The starting design is a 121-residue nanobody set against the molecular chaperone Hsp90 from an unclassified Chloroflexota bacterium, possibly just one domain of it. All structures and binding effects here are computed predictions rather than laboratory measurements.

Target: MIRQMLYSGPSRAVLHEAYAKMGRIDEHAPIRTRSEIDIDAPIERVWEQLIDLPAWPTIDPSFRRVRLGASLAVDAHFSFVLNNFPIRARIAVFEPGRELTWTGVSLWFKAVDQHRLEPGIGGGTHYTVAESLAGILAPLFINSAQLKAQHDRWQAAFKRIVENSG

Starting design: QVQLVESGGGLVQAGGSLRLSCTASGYPRNPLLMAWYRQAPGKERELVAAISLGGNTYYADSVKGRFTISRDNTKNTVSLQMDSLKPEDTAVYYCNANVGDLERNRFLDFWGQGTQVTVSS

Co-folded model of the target and the binder:
Amino acid sequence: MIRQMLYSGPSRAVLHEAYAKMGRIDEHAPIRTRSEIDIDAPIERVWEQLIDLPAWPTIDPSFRRVRLGASLAVDAHFSFVLNNFPIRARIAVFEPGRELTWTGVSLWFKAVDQHRLEPGIGGGTHYTVAESLAGILAPLFINSAQLKAQHDRWQAAFKRIVENSG
Amino acid sequence: QVQLVESGGGLVQAGGSLRLSCTASGYPRNPLLMAWYRQAPGKERELVAAISLGGNTYYADSVKGRFTISRDNTKNTVSLQMDSLKPEDTAVYYCNANVGDLERNRFLDFWGQGTQVTVSS
Repeated sequence: MIRQMLYSGPSRAVLHEAYAKMGRIDEHAPIRTRSEIDIDAPIERVWEQLIDLPAWPTIDPSFRRVRLGASLAVDAHFSFVLNNFPIRARIAVFEPGRELTWTGVSLWFKAVDQHRLEPGIGGGTHYTVAESLAGILAPLFINSAQLKAQHDRWQAAFKRIVENSG
Repeated sequence: QVQLVESGGGLVQAGGSLRLSCTASGYPRNPLLMAWYRQAPGKERELVAAISLGGNTYYADSVKGRFTISRDNTKNTVSLQMDSLKPEDTAVYYCNANVGDLERNRFLDFWGQGTQVTVSS
């Protein structure tokens, strides 16, 4: 527990270029989560809902004030508020039907947010969210269990919206 | 602008106690995080204790059980009660505050000028 309080992680640039773009989260971060869910919908439908970032607040009101600059693409910037924390995000991976990953910064905290889709059973979709979160004394503000609960809640709400919009 | 003013340092014999205090002024909001660091001659500055706005605390292993950090959010004051002091605790102690503008996703990191703590054997 001890030295994790002082862990600040890689610089923003290294986190983006050497971790997020390479399909990795920061495995040394004190706060790490992985959540997954099976969705009874084709992967193309799930992808369309996932990349509709301005709609996220209607799915989970923990998200607010989503702002996109231009088209979603690698290195594009967007921003939002999550649980009253403002986040500036930069897309690291944008692979239609497969992966949306970004690096995010809030105050002195840095995160990799990895969203992956794979074919599921019966023509459905398997959706995985992974995150690493680091910054000096970050565990005083949030722990892995709290972050996972938020991701589990997001995925359940997302699943419901995607499955009922058909 | 934000100013941090430390007090309570001094000379004390080993086994004694001191209470450091630090008040943050010039900012309209409570700091998200307040902390005490220390620096002995020839050494790098090290984190001693920290306390979040929500009251969660951190202590370096070298001071656990001997030091207690607390804060008064109505006055933006952080205190460090230092008991069972050892010569190894001799250092300049610095108050640190991280204040934030969550609307603009900005934070500011402020430091006091330091207060000397000397523990003699």

Numbering runs sequentially along each chain, without an antibody numbering scheme. The binder's Leu33 (CDR1), Leu47 (framework), and Ser52, Asn56 and Tyr58 (CDR2) cover a hydrophobic target patch made of Met5, Leu6, Leu137, Leu140 and Phe141. CDR3 lies against the target's Phe85–Arg88 strand and its Leu107–Trp108 loop. Every edit is to the binder, and each mutant is compared with the working design, the best so far.

Q: In the binder, Asn56 hydrogen-bonds to the backbone of target Leu140, Tyr58 covers the hydrophobic patch, and Phe107 meets target Leu107 and Trp108. What do N56S, Y58K and F107I do together?

A: The mutant is far less likely to bind, by the model, and has no reliable placement. Lysine may suit the greasy patch poorly, but the edits cannot be separated.

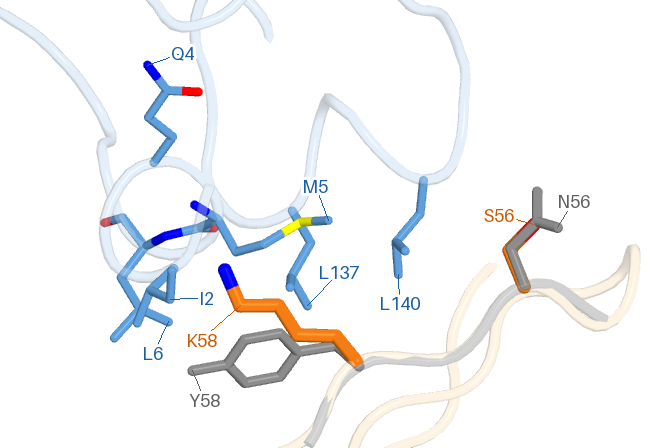
Y58K and N56S overlaid on the earlier pose near target Met5, Leu137 and Leu140, with old side chains gray, new ones orange and target residues blue. In every panel, a dashed line is a polar contact in that particular model; the text goes by what most predictions agree on, which may be fewer bonds.

Q: The binder's Pro28 (CDR1) and Val99 (CDR3) make no consistent contact, unlike its Phe107. How do P28T, V99Y and F107D fare?

A: They give a much poorer predicted binder whose position is uncertain. Aspartate could be costly beside the target's Leu107 and Trp108, or the other edits could reshape the loops.

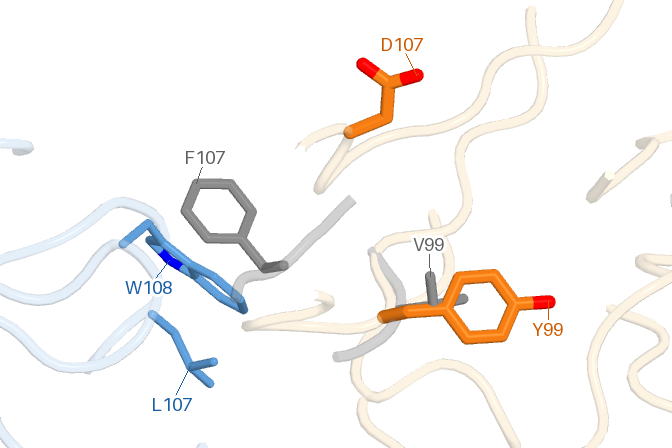
F107D and V99Y overlaid on the earlier pose near target Leu107 and Trp108.

Q: What about F107I alone, replacing the ring that touches target Leu107 and Trp108?

A: Predicted binding is essentially unchanged, so the starting design stays. Isoleucine keeps target Leu107 but loses Trp108, suggesting that the ring is dispensable in this setting.

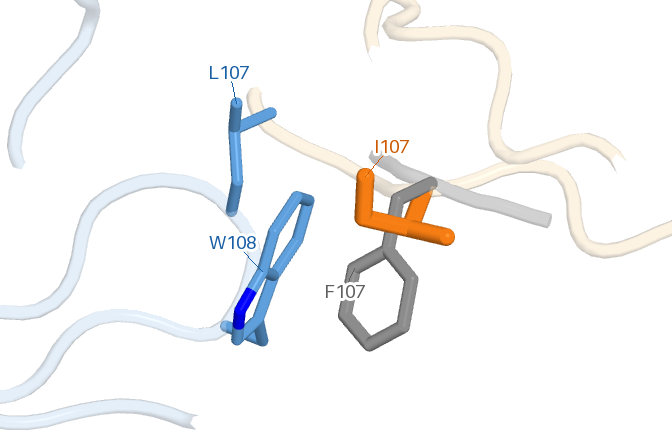
F107I beside target Leu107 and Trp108.

Q: The binder's Leu33 touches target Leu137 and Phe141, its Ser52 touches Phe141, and its Asn56 bonds to Leu140. What follows from L33T, S52A and N56D?

A: The combination is computed to be strongly unfavorable, with no dependable pose. Shortening the leucine and adding a negative charge may both weaken the hold on this nonpolar surface.

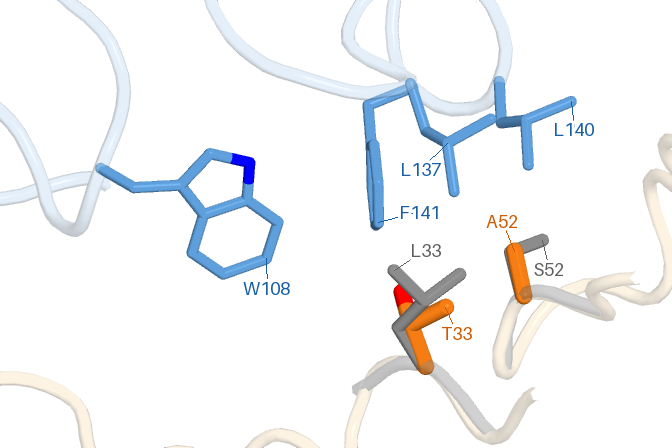
L33T and S52A overlaid on the earlier pose near target Leu137, Leu140 and Phe141.

Q: The binder's Thr57 grazes target Leu140, its Leu102 rests on Phe85, Pro86 and Leu107, and its Asn105 hydrogen-bonds to the backbone of Pro86, Val105 and Leu107. How do T57S, L102Y and N105L turn out?

A: A far weaker binder is expected, and its placement is unresolved. Leucine cannot make asparagine's side-chain hydrogen bonds, a plausible though unisolated cause.

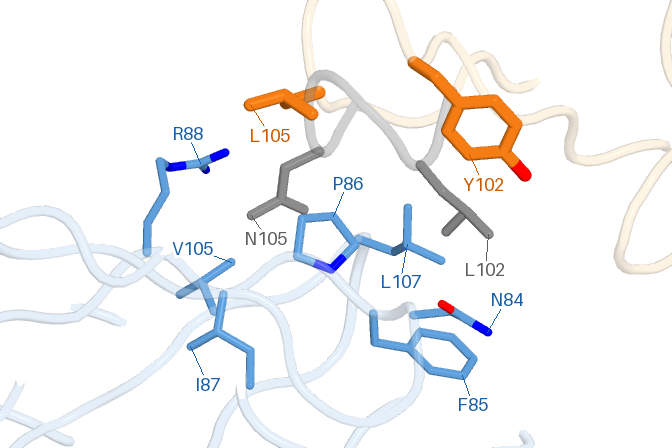
N105L and L102Y overlaid on the earlier pose near target Pro86, Val105 and Leu107.

Q: The binder's Tyr58 lies on the hydrophobic patch, while its Arg104 and Arg106 only brush target Arg88 and Leu107, respectively. What comes of Y58F, R104D and R106E?

A: By the model, binding becomes much less likely, and no pose is trustworthy. Two charge reversals might disturb CDR3 despite the light contacts there.

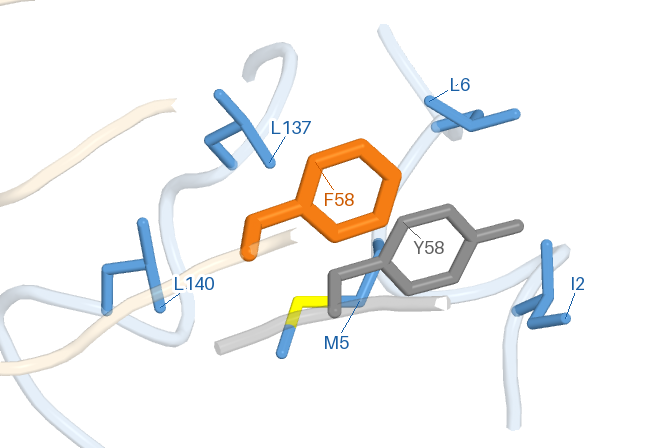
Y58F near target Met5, Leu6, Leu137 and Leu140.

Q: And Y58F alone, removing the hydroxyl from the ring that touches target Met5, Leu6, Leu137 and Leu140?

A: This is a better predicted binder and becomes the working design. The ring now meets target Ile2 and Met5, while binder Leu32 gains target Trp108 and binder Ala50 gains Leu137. A fully nonpolar ring probably suits these surroundings. The result also points to the charge reversals, singly or jointly, as the previous mutant's problem.

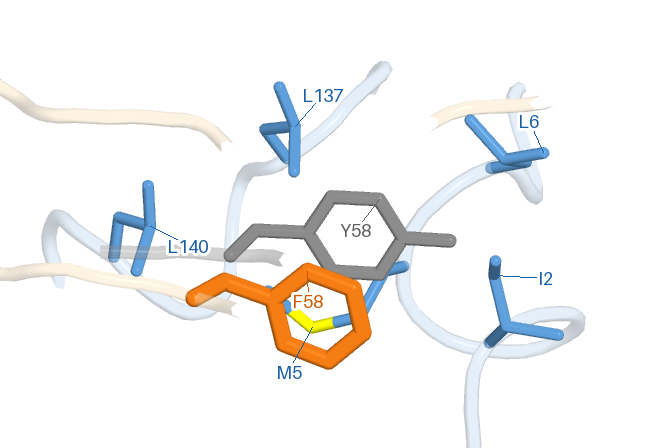
Y58F among target Ile2, Met5, Leu6, Leu137 and Leu140.

Q: With Phe58 in the binder, what does F107I do to the contact with target Leu107 and Trp108?

A: It is computed to be highly unfavorable. Isoleucine keeps only Trp108. Binder Phe58 gains target Leu137 and Leu140, but the new Leu32 and Ala50 contacts vanish, as does that of binder Leu102 with target Phe85. An edit that was neutral earlier can evidently depend on how the rest of the binder sits.

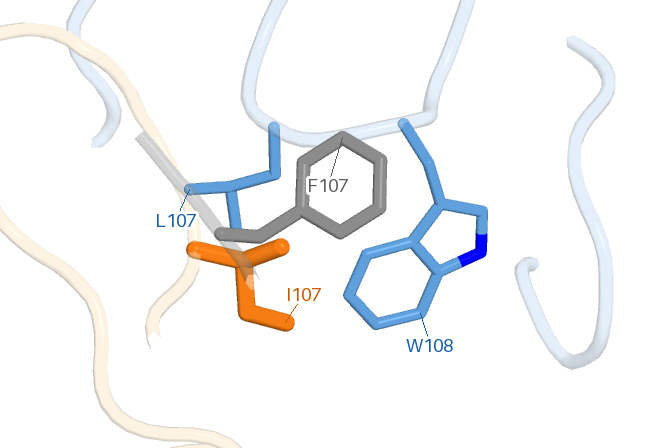
F107I next to target Leu107 and Trp108.

Q: The binder's Asn105 bonds to the target backbone and nestles against Pro86, Arg88 and Ser106. What is the effect of N105F?

A: The mutant is expected to bind much more weakly, and the model cannot place it with confidence. A bulky ring with no hydrogen-bonding groups probably cannot replace the small amide.

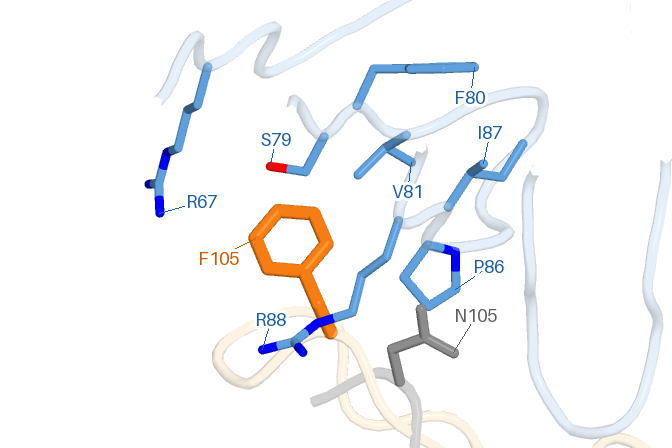
N105F with target Pro86, Ile87 and Arg88.

Q: How does F107R fare, putting a positive charge where the binder's ring meets target Leu107 and Trp108?

A: It is more likely to bind, by the model, and joins Y58F in the working design. Arginine touches only Trp108. Since isoleucine kept that same contact and fared badly, the gain may come from arginine's flat, charged tip interacting with the aromatic ring.

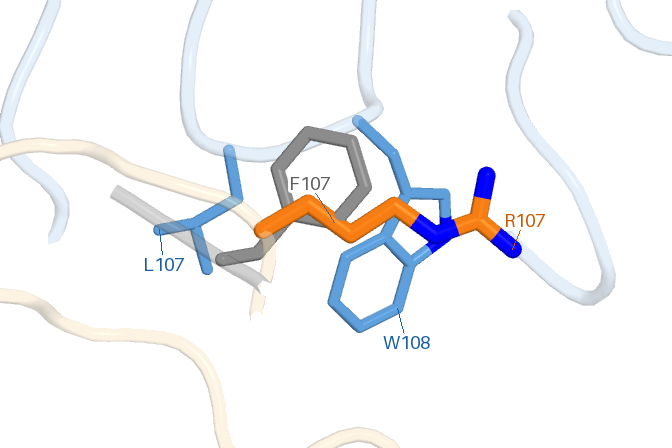
F107R beside target Leu107 and Trp108.

Q: The binder's Asn56 bonds to target Leu140, its Asn98 (CDR3) touches Trp108, and its Leu102 touches Pro86 and Leu107. What happens with N56R, N98R and L102F?

A: A stronger binder is expected, and all three edits are carried forward. Arg56 stays against target Leu140 without the hydrogen bond, Arg98 keeps Trp108, and Phe102 adds Asn84 and Phe85. Target Leu137 trades binder Ala50 for Phe58. Wider strand coverage and another cation by the tryptophan could both help, but no single edit can be credited.

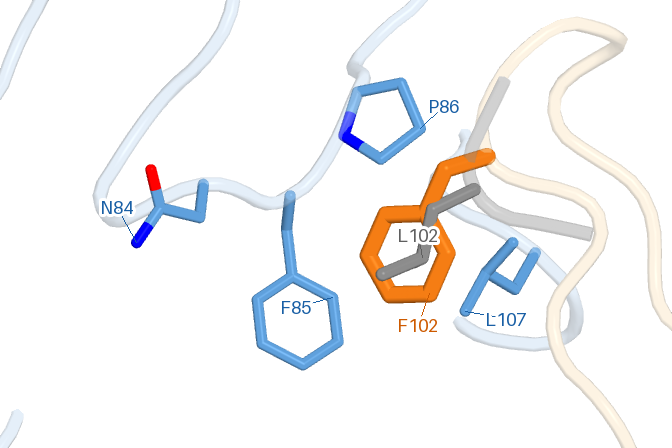
L102F against target Asn84, Phe85, Pro86 and Leu107.

Q: The binder's Gly100 (CDR3) only skims target Leu107. What does G100R bring?

A: It yields a far poorer predicted binder with no settled position. The loop may need glycine's flexibility or lack room for a side chain.

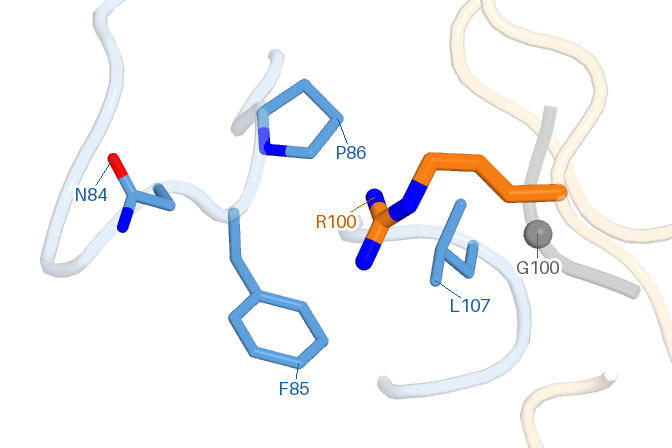
G100R overlaid on the earlier pose near target Phe85, Pro86 and Leu107.

Q: Binder Asn105 still bonds to the backbone of target Pro86, Val105 and Leu107. How does N105F behave in this working design?

A: The edit is computed to be very unfavorable. Phe105 holds no consistent contact, and binder Phe102 loses target Asn84 and Phe85. New contacts elsewhere, including binder Arg98 with target Ile136, do not compensate. The asparagine appears to anchor CDR3.

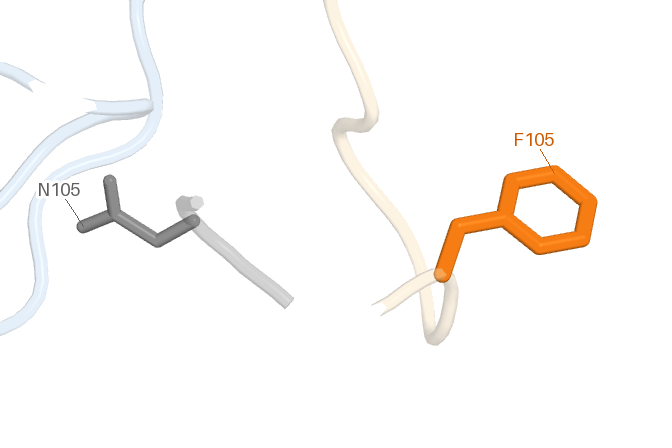
N105F, with the earlier binder overlaid on the mutant's pose.

Q: The binder's Phe58 now spans target Ile2, Met5, Leu137 and Leu140. What results from F58S?

A: Binding is far less likely, by the model, and the pose becomes uncertain. Small, polar serine probably leaves the hydrophobic patch uncovered.

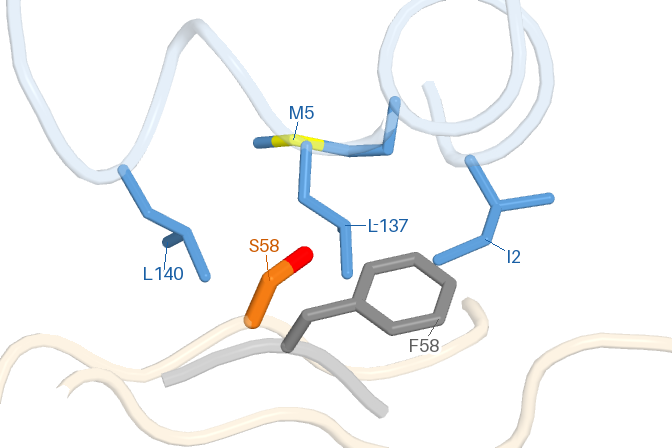
F58S near target Ile2, Met5, Leu137 and Leu140.

Q: The binder's Asp101 (CDR3) makes only glancing contact with target Leu107. What does D101G change?

A: The mutant is a much poorer predicted binder. Glycine's contact is equally faint, but binder Arg104 loses its backbone hydrogen bond to target Arg88, binder Phe102 loses Asn84 and binder Phe58 loses Leu140, despite gains elsewhere. Aspartate may help hold the loop's shape.

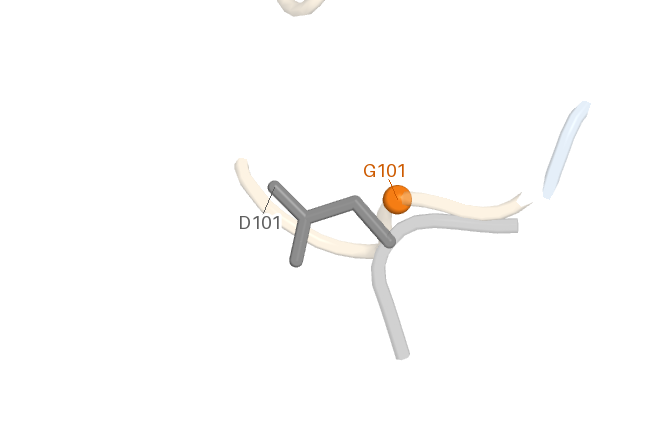
D101G in the binder, with no target residue close enough to draw.

Q: The binder's Arg98 lies against target Trp108. How does R98L compare?

A: It is expected to be a weaker binder. Leucine still touches Trp108, so the contacts do not explain the drop, though losing an attraction between cation and ring might.

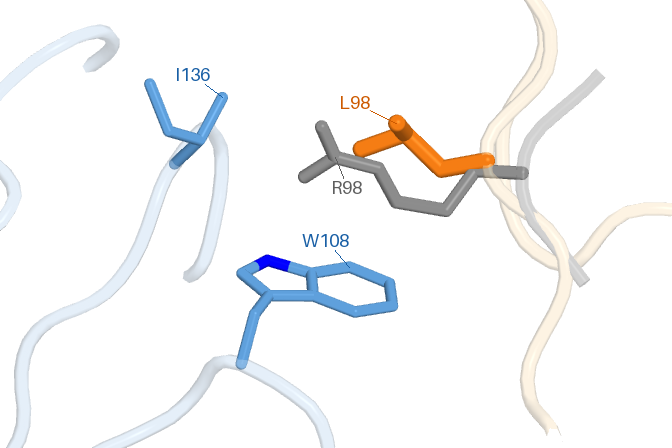
R98L near target Trp108 and Ile136.

Q: The binder's Ser52 touches target Phe141, its Phe102 covers Asn84 through Pro86 and Leu107, and its Arg106 brushes Leu107. What do S52Y, F102M and R106Y produce?

A: The set is computed to be sharply unfavorable, leaving no credible pose. Tyrosine may crowd the serine's site and methionine may cover less of the strand, but neither is tested alone.

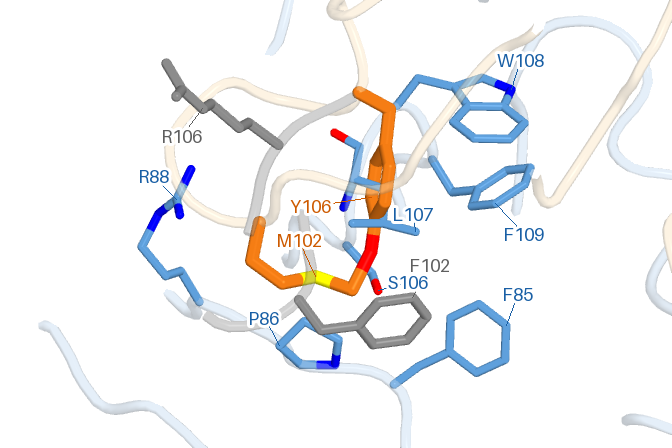
F102M and R106Y overlaid on the earlier pose near target Phe85, Pro86 and Leu107.

The best design overall carries N56R, Y58F, N98R, L102F and F107R. It is a far better predicted binder than the start, and its interface is modelled with confidence.

Final design: QVQLVESGGGLVQAGGSLRLSCTASGYPRNPLLMAWYRQAPGKERELVAAISLGGRTFYADSVKGRFTISRDNTKNTVSLQMDSLKPEDTAVYYCNARVGDFERNRRLDFWGQGTQVTVSS

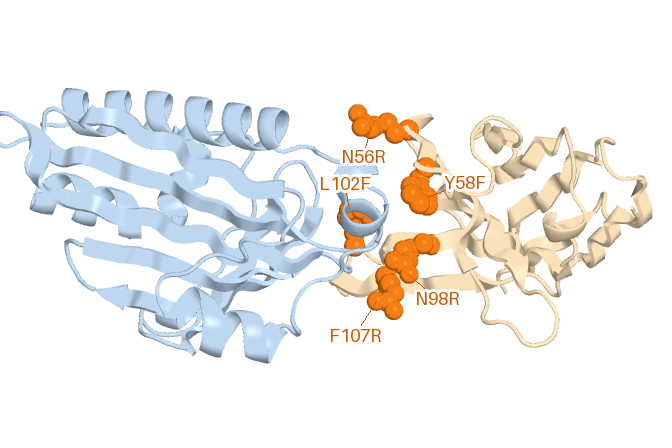
The whole final complex, with the target pale blue, the binder pale orange and side chains that differ from the start as orange spheres.

The predictions favor nonpolar cover for the target's Ile2, Met5, Leu137, Leu140 and Phe141, supplied by binder Phe58, Leu33 and Leu47, with Ser52 and Arg56 alongside. Beside target Trp108, they prefer arginine at binder positions 98 and 107 to the branched hydrophobic residues tried there. Along the target strand, they favor binder Asn105 for its hydrogen bonds to the backbone. Phenylalanine at binder position 102 also fits there, though it was only introduced alongside other edits.

In the binder, the predictions argue against a ring at 105, a small polar residue at 58, and the acidic pair at 104 and 106. They also favor keeping Gly100 and Asp101, which hardly touch the target but may shape the loop that does.